A cysteine in a β-strand of the target offers its backbone to the binder, whose CDR3 loop pairs with that strand. The site continues onto a neighbouring helix, where alanines lie among polar side chains. The target is an HMA domain-containing protein from Treponema, possibly just one domain of it, and the binder is a 124-residue nanobody.

Target sequence: MEQKIYVAGMTGSEDEQKTAAAVSAVAGVKRCVVNFEKAQVFVDYDENTADIEKTIRDAISSCGFDVLG

Starting design: EVQLVESGGGLVQPGGSLRLSCAASGRLDNISYMGWYRQAPGKGRELVAGIFVDTGKTGYADSVKGRFTISRDNAKNTLYLQMNSLRPEDTAVYYCAFLGSTRIGGYHEYQAYWGQGTLVTVSS

Modelled complex:
Amino acid sequence: MEQKIYVAGMTGSEDEQKTAAAVSAVAGVKRCVVNFEKAQVFVDYDENTADIEKTIRDAISSCGFDVLG
Amino acid sequence: EVQLVESGGGLVQPGGSLRLSCAASGRLDNISYMGWYRQAPGKGRELVAGIFVDTGKTGYADSVKGRFTISRDNAKNTLYLQMNSLRPEDTAVYYCAFLGSTRIGGYHEYQAYWGQGTLVTVSS
């Protein structure tokens, strides 16, 4: 299942990589696509994993970035 | 494909040291980030330390700063985590992960490759 998440606060490729690393660590996440300039994270995940959407958003927030929706 | 194998875990007393190794093989030419993660029982996996491949910059979780050091060898096939002054709260399964990236239009697609994990137990 794929979802778009808007994420503010990323300012370069290192912030993209940090975000992608945190999201990829979430159980059930298969891969992600990040563009810091457009403040977008697209994530492909297993929808059958409990609370995965909240866990993904929490992982992004733990990097110090703001999840907008 | 990237294959990762961790080693170096074990049982150690508080204040002790361990050195973890992560041997990598396969296609390594588009790897952008390398890191150590850990997962304590009943908790999610958390970042411990990472290296940005393009700059060589390192980053650490606040809980391990000054105690843990991430490094890699010059051949770039092996990632290390030197863990000093270990505490019971460091007990976890430790995973290495390599993050590959591919450019797609104006975006980067990221794929994580994980090892199987190595158990570190810090107990008196």

All structures and outcomes here are computed, and none comes from an experiment. Residues are numbered sequentially along each chain, not by an antibody scheme.

At the start, the binder's His108 and Tyr110 form backbone hydrogen bonds with the target's Val34 and Cys32, while CDR1, CDR2 and parts of CDR3 and the framework face the helix. Mutations are always in the binder, and each mutant is compared with the baseline, the best design up to that point.

## Y33V

Y33V, in CDR1, is predicted to improve binding by a large margin. The original tyrosine rests on the target's Ala21, whereas the valine lies against Gln17, one helical turn away. The binder's Lys57 gains contact with the target's Glu14, its Tyr107 switches its hydrogen bond from the target's Gln40 to Lys38, and its Thr55 and Gly106 lose their hydrogen bonds. A compact side chain may let the helix settle more comfortably against the nanobody. This mutant becomes the baseline.

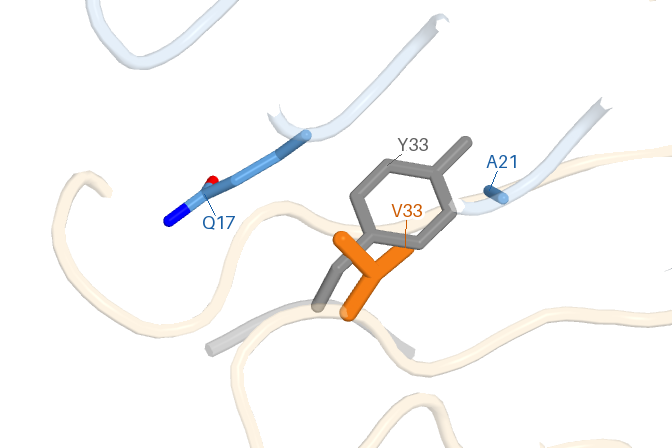
Y33V beside the target's Gln17 and Ala21, with the old side chain in gray, the new one in orange and target residues in blue. The close-ups each come from a single predicted structure, whose polar contacts are dashed; only those that persist from model to model count as bonds in the text.

## T55S/Q111I

With T55S in CDR2 and Q111I in CDR3, the design ranks far worse. No reliable binding pose emerges. In the baseline, the binder's Thr55 has no lasting contact with the target and its Gln111 only grazes the target's Lys30, so the contacts do not explain the drop. The pair is discarded.

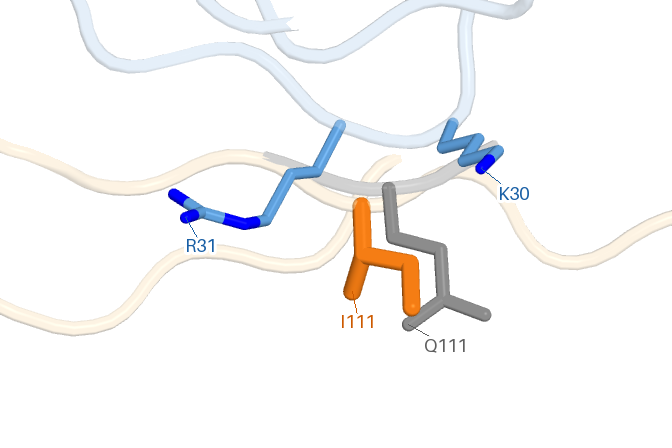
Q111I with the target's Lys30 and Arg31.

## K57S/G100S

The modelled interaction gets stronger with K57S in CDR2 and G100S in CDR3. The binder's Lys57 lies against the target's Glu14 and forms a salt bridge with it; serine replaces this with a hydrogen bond. Position 100 makes no consistent contact before or after. Elsewhere, the binder's Phe52 reaches the target's Lys18, and its Tyr37 and Gly106 hydrogen-bond to the target's Ala21 backbone and Asn35, while the bond to Lys38 disappears.

A short hydroxyl side chain may serve Glu14 with less loss of mobility than a lysine, but either mutation could be responsible. Both are carried forward.

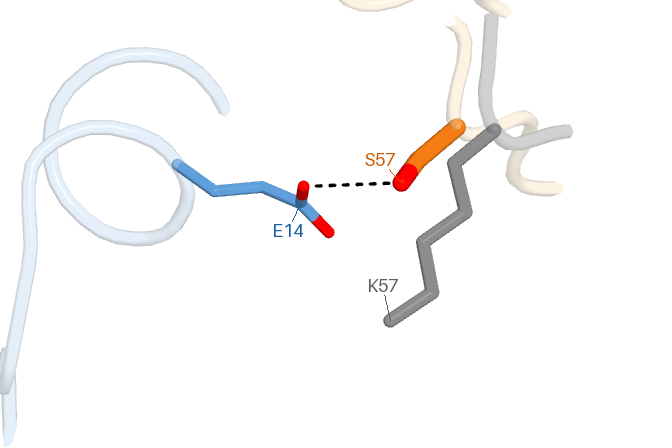
K57S with the target's Glu14.

## F52K/Y107I

F52K/Y107I is predicted to bind far worse, and the complex cannot be placed with confidence. The binder's Phe52, in CDR2, normally covers the target's Glu14, Gln17 and Lys18. Its Tyr107, in CDR3, lies across the target's Val33, Asn35 and Phe42 and hydrogen-bonds to Gln40. Losing a flat ring on both the helix and the sheet plausibly removes too much packing, though this mutant cannot apportion the loss. Neither mutation is kept.

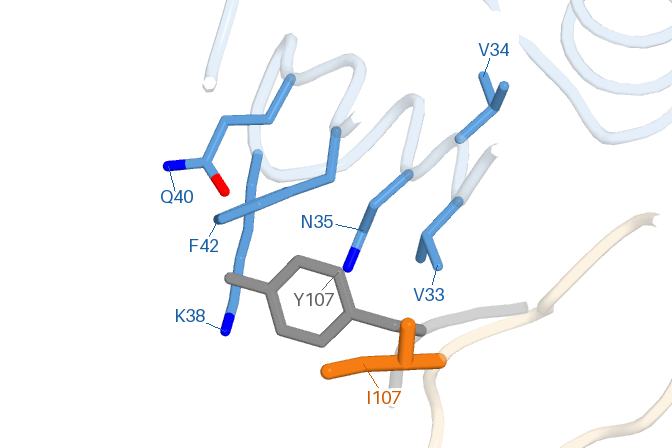
Y107I with the target's Val33, Asn35, Gln40 and Phe42.

## Q111I

On its own, Q111I ranks better and joins the baseline. The glutamine has no persistent contact here, and the isoleucine only brushes the target's Lys30 and Arg31, which explains little. β-branched residues favor extended backbones, so isoleucine may steady the stretch of CDR3 that pairs with the target. The result also casts suspicion on T55S in the earlier pair, although the baseline has changed since then.

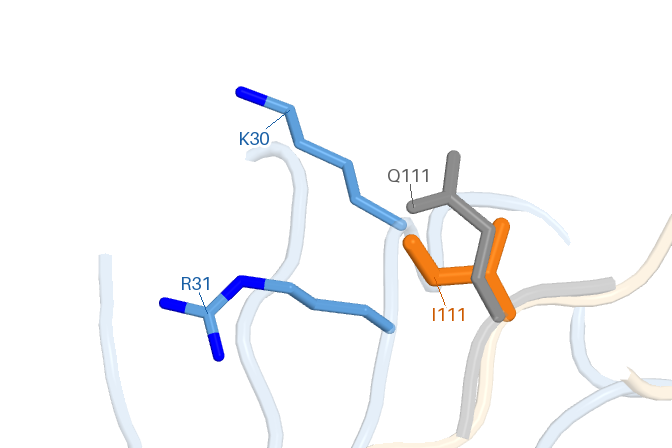
Q111I next to the target's Lys30 and Arg31.

## L99T

L99T, in CDR3, makes the modelled interaction much weaker. Leucine fits against the target's Ala20 and Ala21, while threonine hardly reaches Ala21. The binder's Val33 also loses the target's Gln17, and its Tyr37 loses the hydrogen bond to the Ala21 backbone. The alanines present a shallow nonpolar patch, and threonine is probably too short and polar to cover it. Leu99 stays.

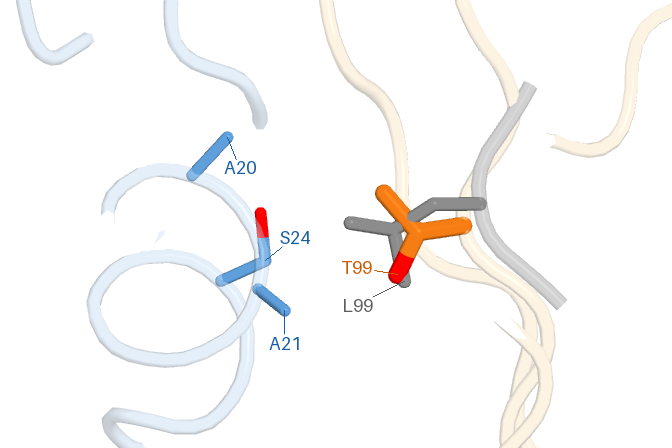
L99T with the target's Ala20, Ala21 and Ser24.

## Y110H/A112S

The CDR3 pair Y110H/A112S is predicted to impair binding severely. It leaves no dependable pose to inspect. In the baseline, the binder's Tyr110 bridges helix and strand: it contacts the target's Glu16, Gln17, Ala20, Cys32 and Val34, hydrogen-bonds to Glu16 and pairs with the Cys32 backbone. The binder's Ala112 just skims the target's Ser24. The smaller, more polar ring at 110 is the likelier cause, but the mutations are not separated. Both are dropped.

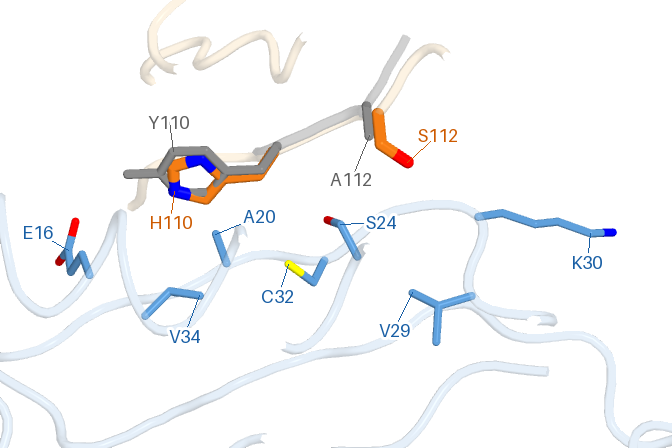
Y110H/A112S with the target's Glu16, Ala20, Ser24, Cys32 and Val34.

## F52K

F52K alone ranks far worse. The model finds no convincing arrangement of the complex, so this mutation is enough to do the damage without Y107I. A lysine might seem a good partner for the target's Glu14, but it would also sit near Lys18, and it lacks the broad face that phenylalanine lays over these residues and Gln17. Packing seems to matter more here than an added charge, and Phe52 is retained.

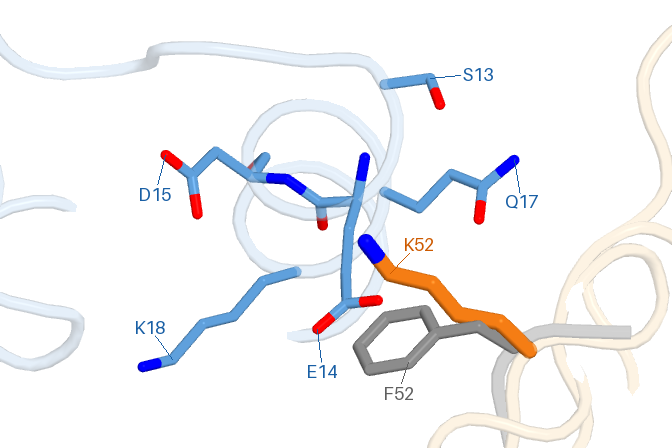
F52K laid onto the earlier design's pose, near the target's Glu14, Gln17 and Lys18.

## E109D

Shortening the CDR3 acid with E109D is predicted to impair binding. Aspartate keeps the salt bridge to the target's Arg31 and the contact with its Val33, but no longer packs along the arginine. The binder's Tyr107 also loses the target's Phe42, while its His108 gains packing on Glu16. Glutamate's extra methylene apparently supplies a fit that charge alone cannot. The baseline is unchanged.

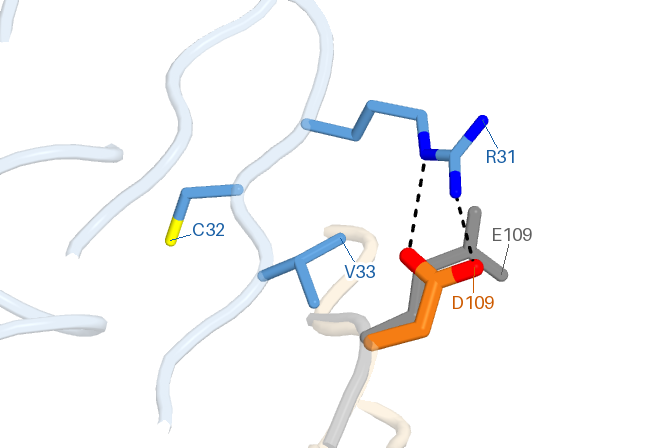
E109D with the target's Arg31, Cys32 and Val33.

## F52D/S100G

The design is predicted to bind far worse with F52D/S100G. Its placement on the target becomes uncertain. Aspartate removes the ring from the target's Glu14, Gln17 and Lys18 and would put a negative charge near Glu14. Position 100, which has no stable contact in the baseline, returns to glycine and may loosen CDR3. The result agrees with a need for a ring at 52 without isolating it. The mutant is set aside.

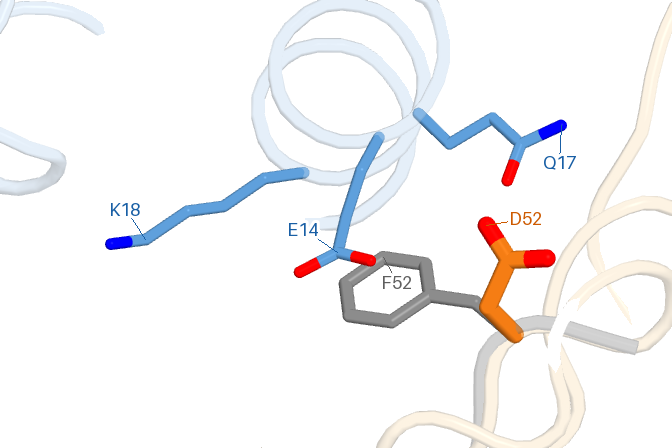
F52D laid onto the earlier design's pose, near the target's Glu14, Gln17 and Lys18.

## V33P

With V33P, the modelled interaction gets much weaker. Proline still touches the target's Gln17, as valine does. The binder's Val53 and Asp54 even gain hydrogen bonds to the target's Gln17 and Ser13, though its Tyr110 stops packing on Glu16. These contacts hardly account for so large a loss. Proline lacks a backbone NH and may distort the end of CDR1, so small size alone seems insufficient. The binder keeps Val33.

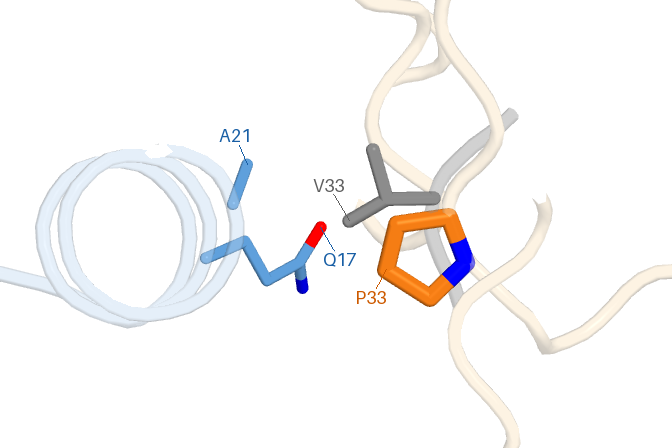
V33P with the target's Gln17 and Ala21.

## F52Y/Y110H

F52Y/Y110H ranks worse than the baseline. Tyrosine at 52 covers the same target residues as phenylalanine. Histidine at 110 keeps the backbone pairing with the target's Cys32 and the contact with Ala20, but gives up the Glu16 hydrogen bond and the rest of the tyrosine's packing. New contacts from the binder's Ser32, Leu99 and His108 do not compensate. The losses point to position 110, although F52Y is not tested alone. Neither is adopted.

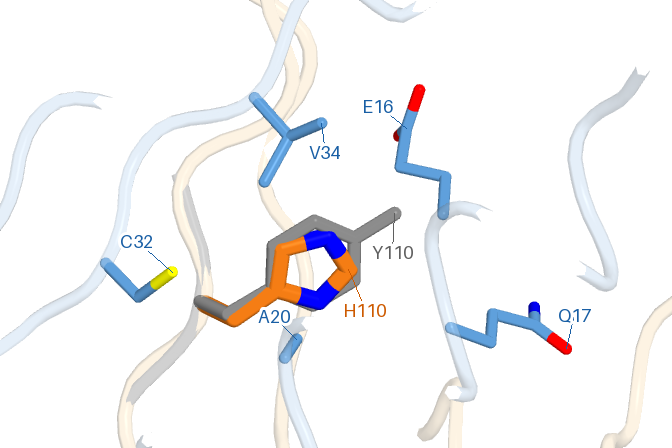
Y110H with the target's Glu16, Gln17, Ala20, Cys32 and Val34.

## G106A/A112L

G106A/A112L, both in CDR3, is predicted to improve binding. Alanine at 106 preserves the backbone hydrogen bond to the target's Asn35. At 112, where alanine scarcely meets the target's Ser24, leucine packs against both Ser24 and Ala25. The binder's Ser32 gains the target's Gln17, while its Tyr37 loses the bond to Ala21 and its Phe52 loses Lys18.

Leucine may fill spare room beside the helix, and alanine may stiffen the loop; their shares are unknown. Both enter the baseline.

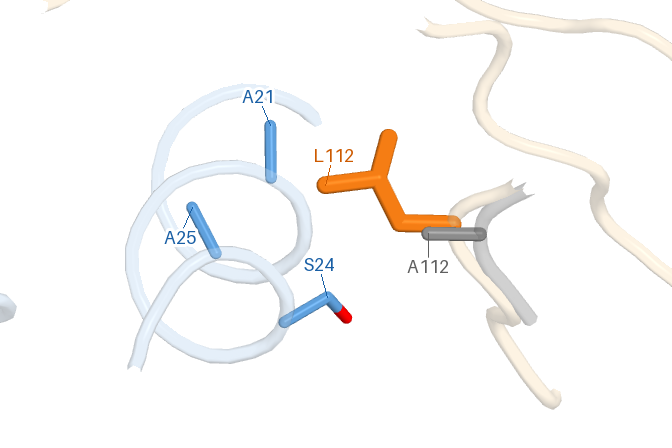
A112L with the target's Ala21, Ser24 and Ala25.

## Y107F

Y107F leaves predicted binding about the same. Phenylalanine lies across the target's Val33, Val34, Asn35, Gln40 and Phe42 as tyrosine does, losing the hydrogen bond to Gln40 and adding contact with Lys38. The ring therefore seems to matter more than the hydroxyl. With no clear gain, Tyr107 remains.

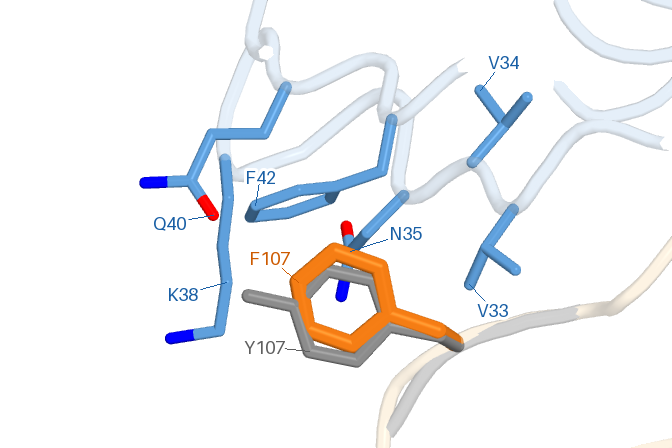
Y107F with the target's Val33, Val34, Asn35, Lys38, Gln40 and Phe42.

## L99F

The L99F mutant is predicted to bind much worse. No trustworthy pose is obtained. Phenylalanine is hydrophobic like leucine, but its rigid ring may be too bulky for the space over the target's Ala20 and Ala21. Together with L99T, this suggests a narrow tolerance for size and shape. The baseline keeps leucine.

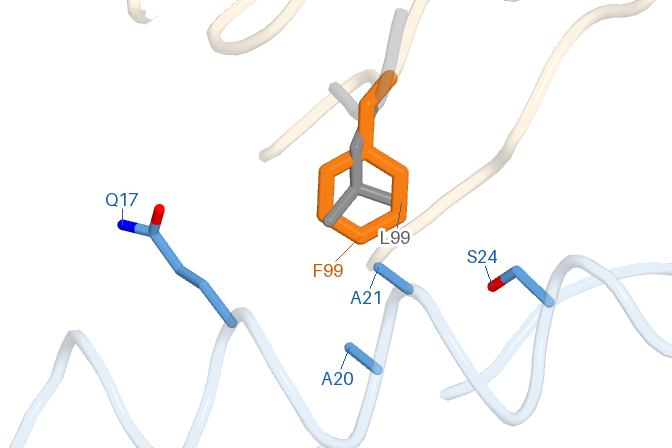
L99F with the target's Gln17, Ala20, Ala21 and Ser24.

## T55H/L112S

T55H/L112S weakens the modelled interaction. The binder's Thr55 hydrogen-bonds to the target's Glu14 in this baseline; histidine instead packs against Ser13 and Glu14, bonding to Ser13 and the Glu14 backbone. Serine at 112 gives up the packing on the target's Ser24 and Ala25 and pairs with the Lys30 backbone. The binder's Tyr37 and Arg45 also gain hydrogen bonds to the helix. The added polar contacts may not repay the lost leucine packing, but either mutation could contribute. Both are left out.

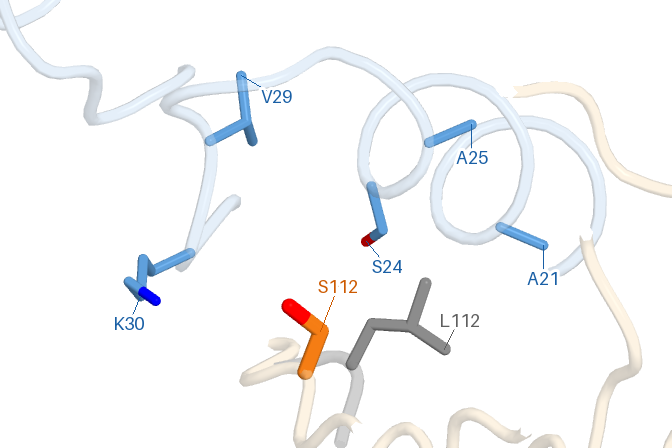
L112S with the target's Ser24, Ala25 and Lys30.

## What the predictions favor

The best design is the G106A/A112L baseline, which carries Y33V/K57S/G100S/G106A/Q111I/A112L overall. It ranks far better than the start, and its interface is predicted with confidence.

Final design: EVQLVESGGGLVQPGGSLRLSCAASGRLDNISVMGWYRQAPGKGRELVAGIFVDTGSTGYADSVKGRFTISRDNAKNTLYLQMNSLRPEDTAVYYCAFLSSTRIGAYHEYILYWGQGTLVTVSS

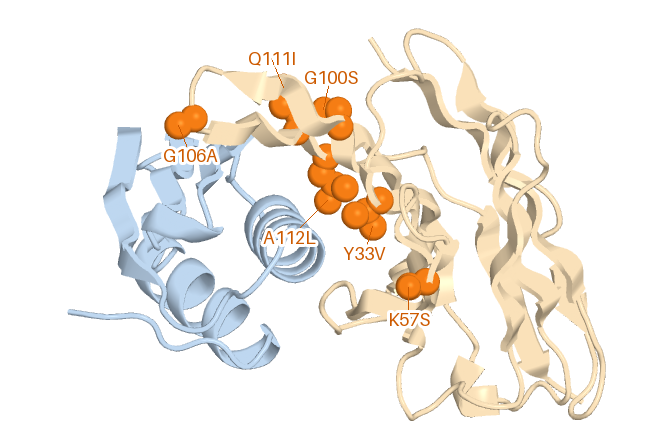
The final complex, with the target in pale blue, the binder in pale orange and the side chains that differ from the start as orange spheres.

On the target's sheet, the predictions favor a CDR3 that pairs with the backbone of Cys32 and Val34. The binder's 107 suits tyrosine or phenylalanine over the target's Val33 and Phe42, its 109 a glutamate along Arg31, and its 110 a tyrosine reaching across to Glu16. Isoleucine helps at the binder's 111 despite little contact.

On the helix, they favor well-fitted nonpolar side chains in the binder: valine at 33 and phenylalanine at 52 against the target's Gln17, and leucine at 99 over Ala20 and Ala21. Leucine at 112 over the target's Ser24 and Ala25, and small hydroxyl residues at 55 and 57 for Glu14, also fit, though that evidence comes from paired mutations.

In the binder, the predictions argue against a charge at 52, tyrosine or proline at 33, threonine or phenylalanine at 99, aspartate at 109 and probably histidine at 110. Extra hydrogen bonds do not reliably make up for lost packing.